# A minibinder against the molybdopterin synthase sulfur carrier subunit

The binder covers a surface of strands and loops on the molybdopterin synthase sulfur carrier subunit from Brevundimonas. This surface combines a leucine-rich patch, an exposed stretch of backbone, a tyrosine and several charged side chains.

Target sequence: MEIRILFLGELGARFGREHVLESTEVLTVQEVRRRLGDQVEGSAAVLTRPDVRLAVDQTVVPDTALVRPDQEVAVLPIYSGG

Starting binder, 66 residues: MITRFYEGKVRYEVDEYKRKDGKPGFEVIAYYIIPEGEPEPVAAVKRKSKAAAIEQAKKVAKRLLQ

The binder's fourth strand pairs with the backbone of target Gln58 and Val60, and its helix rests against the same loop. Its second and third strands reach target Leu8, Arg17 and Tyr79. All structures and binding effects described here are computed estimates that await experimental confirmation.

## The sheet face and the adjoining helix

Two mutations are made to the starting binder: glutamate 27 to proline and lysine 46 to arginine. The predicted outcome for binding is a decline. Binder Glu27 touches target Leu8, hydrogen bonds to the Gly9 backbone and pairs with Arg17, whereas proline holds no stable contact. Binder residue 46 leaves target Leu6 and Glu18 for Glu72 and the Gln58 backbone, near the like charge of Arg4. The binder shifts, gaining contacts through its Ile2 and Asp15 but losing the backbone pairing of its Val42 and Ala44. Proline may distort the strand, although this variant does not separate the two mutations.

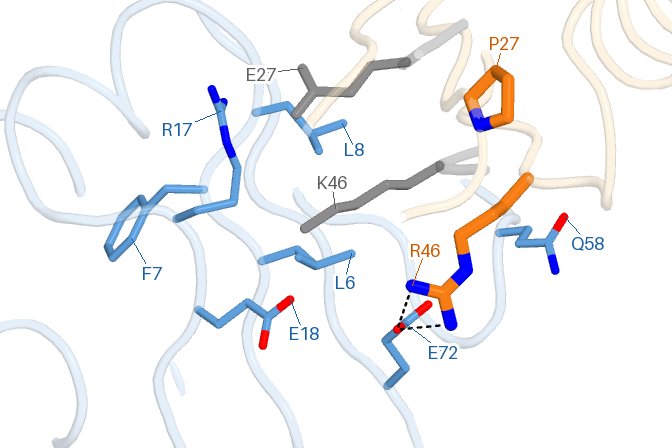
Glutamate 27 to proline and lysine 46 to arginine, with old side chains in gray, new ones in orange and target residues, including Leu8, Arg17, Glu18 and Glu72, in blue. Here and below, any dashes link polar atoms that lie close in one sampled model; some don't hold up in repeat predictions, and the text doesn't count them.

The variant combining glutamate 40 to arginine with alanine 44 to isoleucine is predicted to perform far worse than the running best, still the starting design. Binder Glu40 originally forms a salt bridge with target Arg53, and Ala44 sits against target Leu76. The variant docks differently, with Arg40 near target Arg17 and Ile44 bonded to the backbone of target Pro77 and Tyr79. Charge reversal, added bulk or both may disfavor the original arrangement.

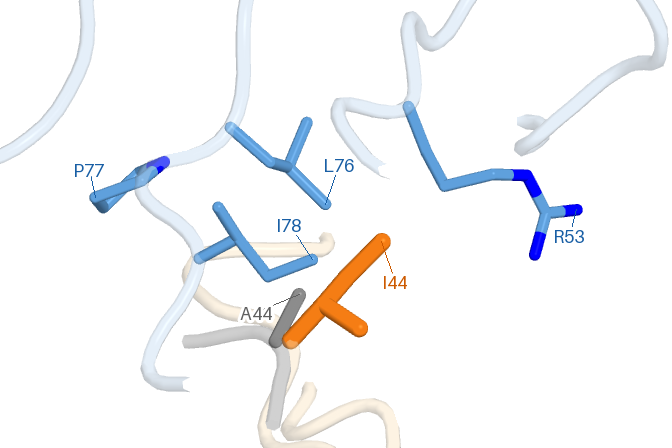
Alanine 44 to isoleucine near target Arg53, Leu76, Pro77 and Ile78, with the old binder laid onto the new pose.

Predicted binding after mutating leucine 64 to asparagine is greatly reduced. The leucine, on the binder's helix, rests against target Thr59, and with asparagine the binder cannot be placed reliably. Asparagine is short and poorly suited to helices, so it may weaken both the contact and the structure behind it.

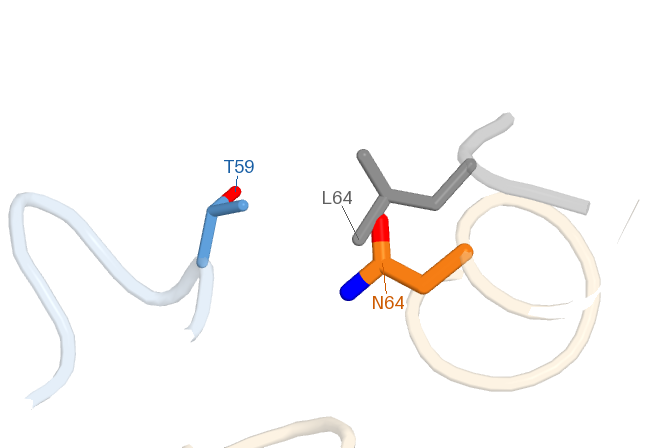
Leucine 64 to asparagine beside target Thr59.

In the binder's fourth strand, valine 42 is changed to isoleucine. The predicted outcome is an improvement. Both residues make the same backbone hydrogen bond with target Val60, and neighboring binder Pro41 loses its contact with that valine in this model, so the contacts do not explain the gain. Ile42 is carried forward.

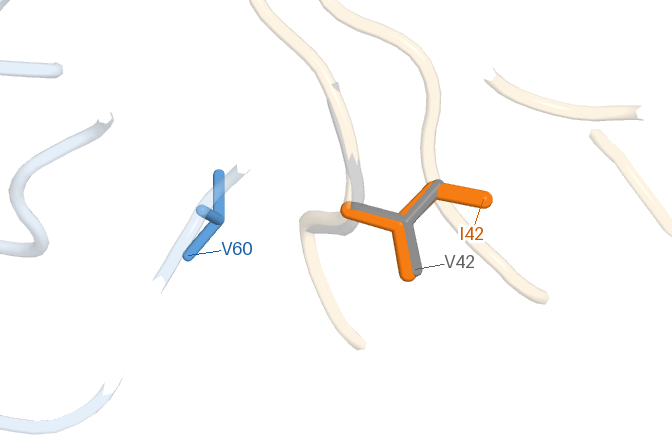
Valine 42 to isoleucine beside target Val60.

Against the target, the glutamate 27 to leucine variant is expected to perform far worse than the running best. No dependable bound arrangement emerges. Leucine could in principle still touch target Leu8, but its side chain can neither hydrogen bond to Gly9 nor pair with Arg17. This suggests that the position needs a polar group as well as packing.

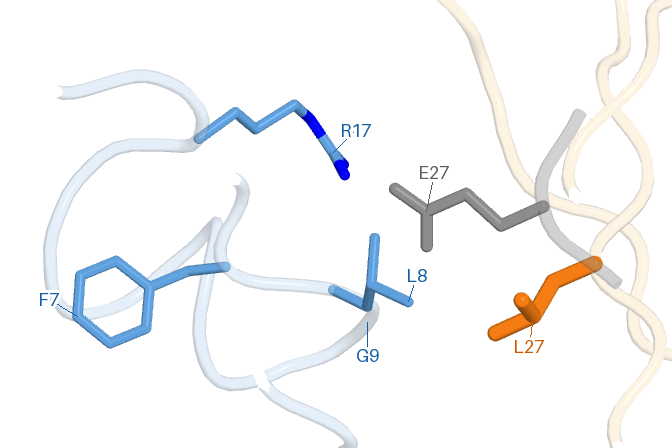
Glutamate 27 to leucine near target Phe7, Leu8, Gly9 and Arg17.

Modelled binding after mutating lysine 46 to arginine, this time alone, is greatly improved. Arginine keeps the lysine's contact with target Leu6 and salt bridge with Glu18, and adds hydrogen bonds to the backbone of target Phe7 and Arg17. Binder Arg47 and the helix also gain contacts with target Gln58. Arginine's broad tip can donate several hydrogen bonds at once, which plausibly outweighs the nearby positive charge of target Arg17. The earlier decline with this mutation therefore probably reflects the accompanying proline. Arg46 joins Ile42 in the running best.

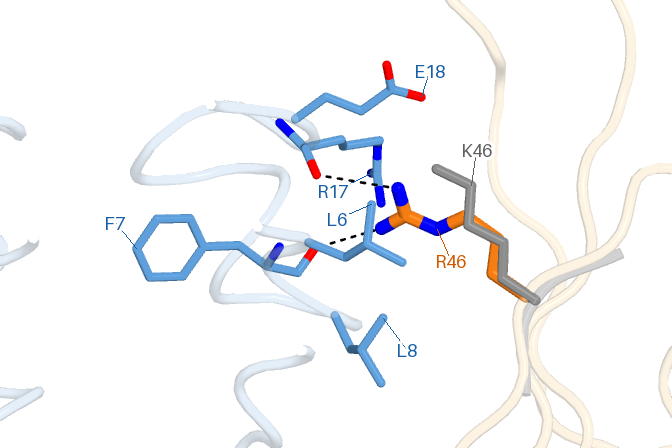
Lysine 46 to arginine among target Leu6, Phe7, Leu8, Arg17 and Glu18.

## Around the target's Gln58 loop

The binder receives alanine 44 to phenylalanine together with glutamine 56 to lysine. The computed outcome is a steep decline in binding. In the running best, Ala44 pairs with the backbone of target Gln58 and lies against Leu76, while binder Gln56 hydrogen bonds to target Gln58. The variant has no reliable placement. Both variants that enlarge residue 44 fare badly, which suggests limited room, but each carries a second mutation that could be responsible.

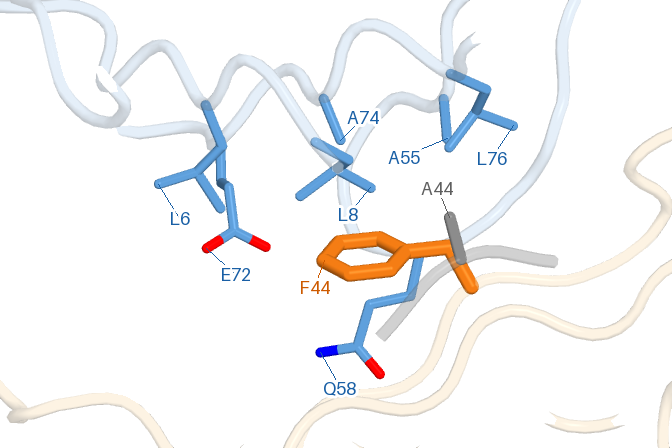
Alanine 44 to phenylalanine with nearby target residues, including Leu6, Leu8, Gln58 and Leu76.

The leucine 64 to lysine variant is predicted to perform on par with the running best. Lysine trades the contact with target Thr59 for a hydrogen bond to the backbone of target Val60, while the binder's own Val60 now meets Thr59. Since lysine is tolerated where asparagine is not, length or helix compatibility may matter more here than hydrophobicity. Leu64 is retained.

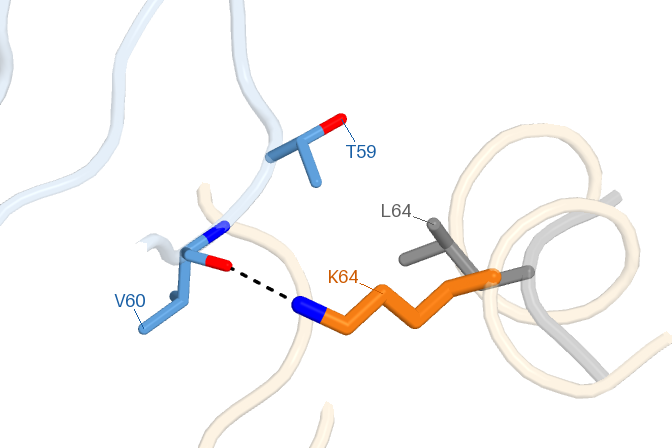
Leucine 64 to lysine beside target Thr59 and Val60.

## The leucine patch and its borders

Predicted binding after mutating arginine 11 to methionine and glutamate 27 to aspartate is improved. Methionine still lies against target Tyr79 but gives up arginine's hydrogen bond to it. Aspartate preserves the contacts with target Leu8 and the Gly9 backbone, and the salt bridge from Glu27 to target Arg17 is already absent in the running best. Elsewhere, binder Arg46 loses its salt bridge with target Glu18, and binder Arg47 its hydrogen bond to target Gln58. These contacts do not account for the gain, and neither mutation can be credited alone. Both are carried forward.

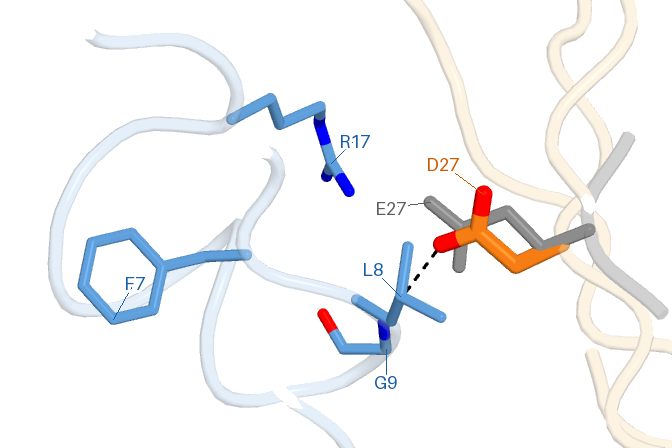
Glutamate 27 to aspartate near target Phe7, Leu8, Gly9 and Arg17.

Isoleucine 29 to lysine and proline 41 to valine are introduced together. The expected outcome is a large loss of binding. In the running best, Ile29 covers target Leu8, Leu76 and Pro77, and Pro41 meets target Arg53, Val60 and Leu76. The variant yields no trustworthy complex. Burying a charge on this nonpolar patch is a likely cost, though the loss of proline may also contribute.

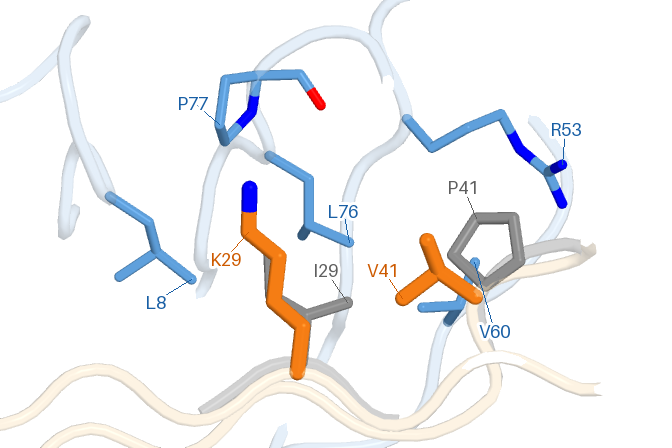
Isoleucine 29 to lysine and proline 41 to valine near target Leu8, Arg53, Val60, Leu76 and Pro77, with the variant laid onto the earlier design's pose.

## The rim of the interface

The variant with glutamate 36 to glycine and glutamate 40 to leucine is modelled as binding about as well as the running best. Binder residue 36 lies in a loop and has no lasting target contact in either form. Leu40 only grazes target Arg53, so the glutamate's salt bridge appears dispensable in this setting. Neither mutation is kept.

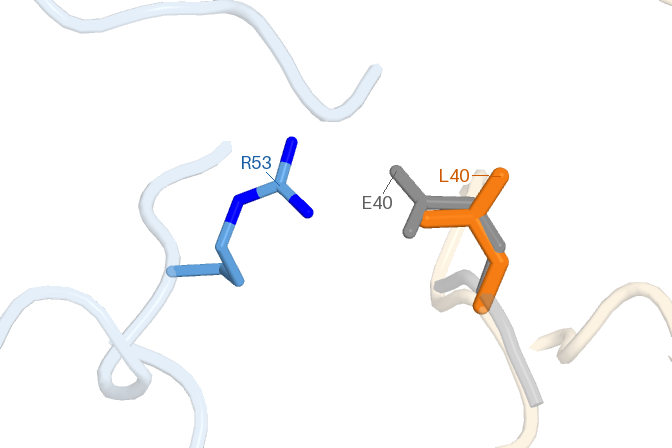
Glutamate 40 to leucine beside target Arg53.

Computed binding after mutating tyrosine 31 to phenylalanine is essentially unchanged. Either ring rests on target Tyr79, suggesting that the binder's hydroxyl adds little. Binder Ile29 loses its contact with target Pro77 at no evident cost. Tyr31 stays.

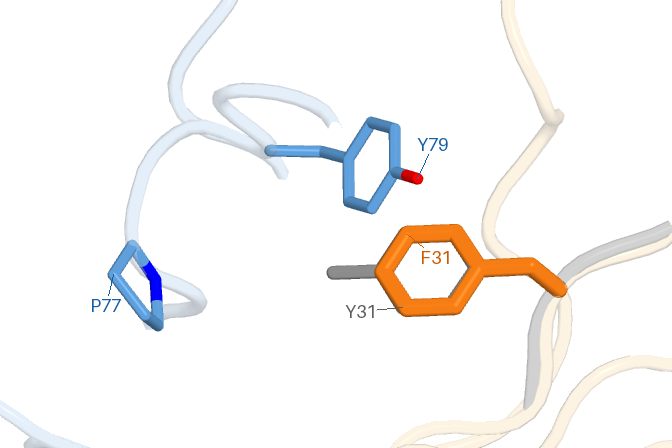
Tyrosine 31 to phenylalanine near target Pro77 and Tyr79.

In the binder's second strand, lysine 18 is changed to glutamine. The predicted outcome is no appreciable change. Both side chains only brush target Arg17, which may be why removing the positive charge matters little. The running best keeps Lys18.

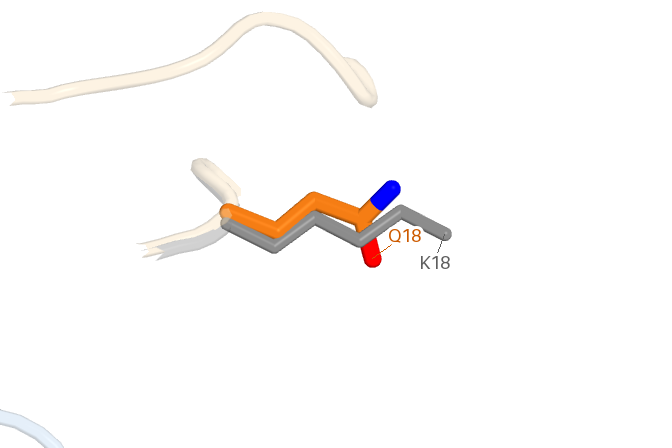
Lysine 18 to glutamine, with no target residue close enough to be drawn.

The leucine 64 to isoleucine variant is expected to match the running best. Isoleucine maintains the contact with target Thr59, as suits a nonpolar side chain of the same size. The mutation is not adopted.

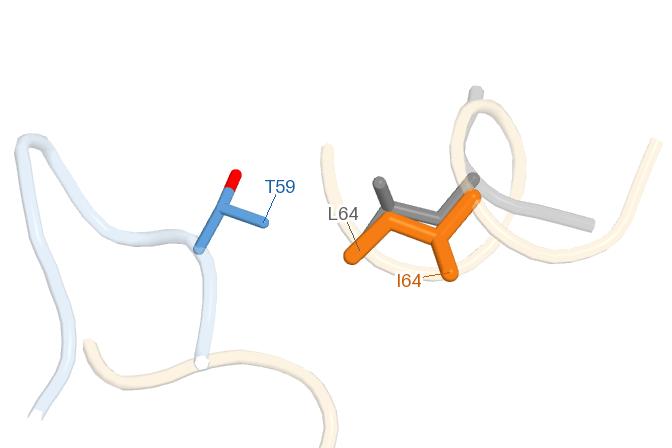
Leucine 64 to isoleucine beside target Thr59.

Predicted binding after mutating tyrosine 31 to tryptophan stays about the same. The larger ring still lies against target Tyr79 and picks up no new partner, so this position seems to accept aromatic rings of different sizes. Tyr31 is again retained.

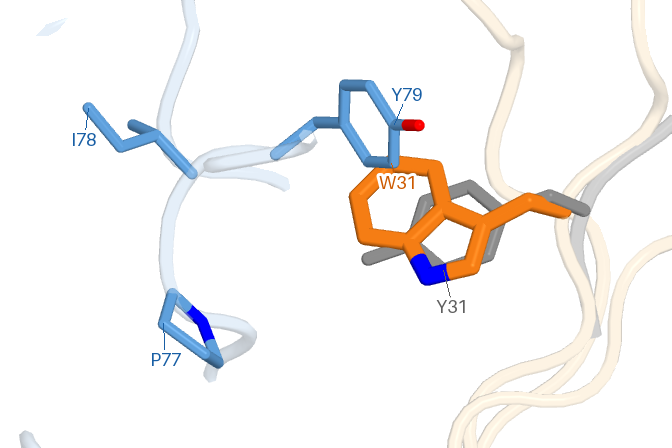
Tyrosine 31 to tryptophan near target Pro77, Ile78 and Tyr79.

Binder lysine 18 is changed to tryptophan. The computed outcome is binding comparable to the running best, which stands. Even this large side chain makes only glancing contact with target Arg17, consistent with a position at the margin of the interface.

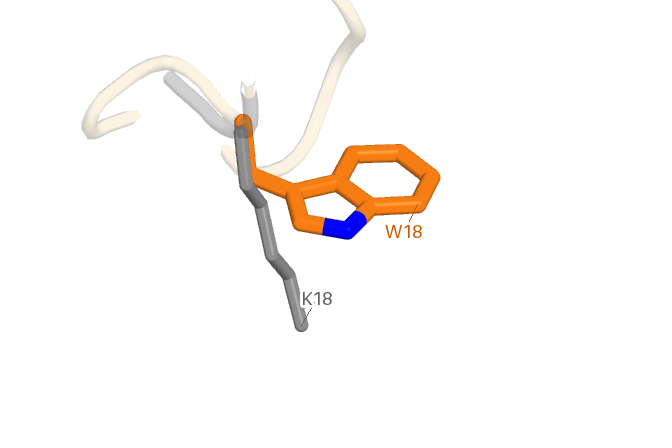
Lysine 18 to tryptophan, with no target residue near enough to be shown.

## The interface as a whole

The best design overall carries arginine 11 to methionine, glutamate 27 to aspartate, valine 42 to isoleucine and lysine 46 to arginine. It is predicted to bind far better than the starting design, and its interface is modelled with confidence.

Final binder: MITRFYEGKVMYEVDEYKRKDGKPGFDVIAYYIIPEGEPEPIAAVRRKSKAAAIEQAKKVAKRLLQ

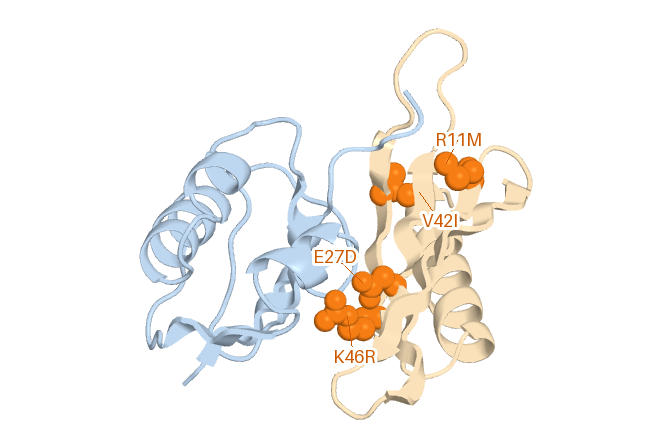
The final complex, with the target in pale blue, the binder in pale orange and side chains that differ from the start as orange spheres.

The predictions favor a binder strand that pairs with the backbone of target Gln58 and Val60, with isoleucine at binder position 42 and probably a small residue at 44. Arginine at 46, reaching the backbone of target Phe7 and Arg17, gives the clearest single gain. Position 27 is best served by an acidic side chain that hydrogen bonds to target Gly9. Nonpolar Ile29 and Pro41 cover the target's leucine patch, while Met11 and an aromatic residue at 31 meet target Tyr79. On the helix, Gln56 engages target Gln58, and position 64 accepts leucine, isoleucine or lysine. Binder positions 18 and 36 appear permissive, and 40 can apparently do without its negative charge.

The predictions disfavor leucine at binder position 27 and asparagine at 64. On evidence from paired mutations only, they also argue against proline at 27, lysine at 29 or 56, arginine at 40, valine at 41 and bulky side chains at 44.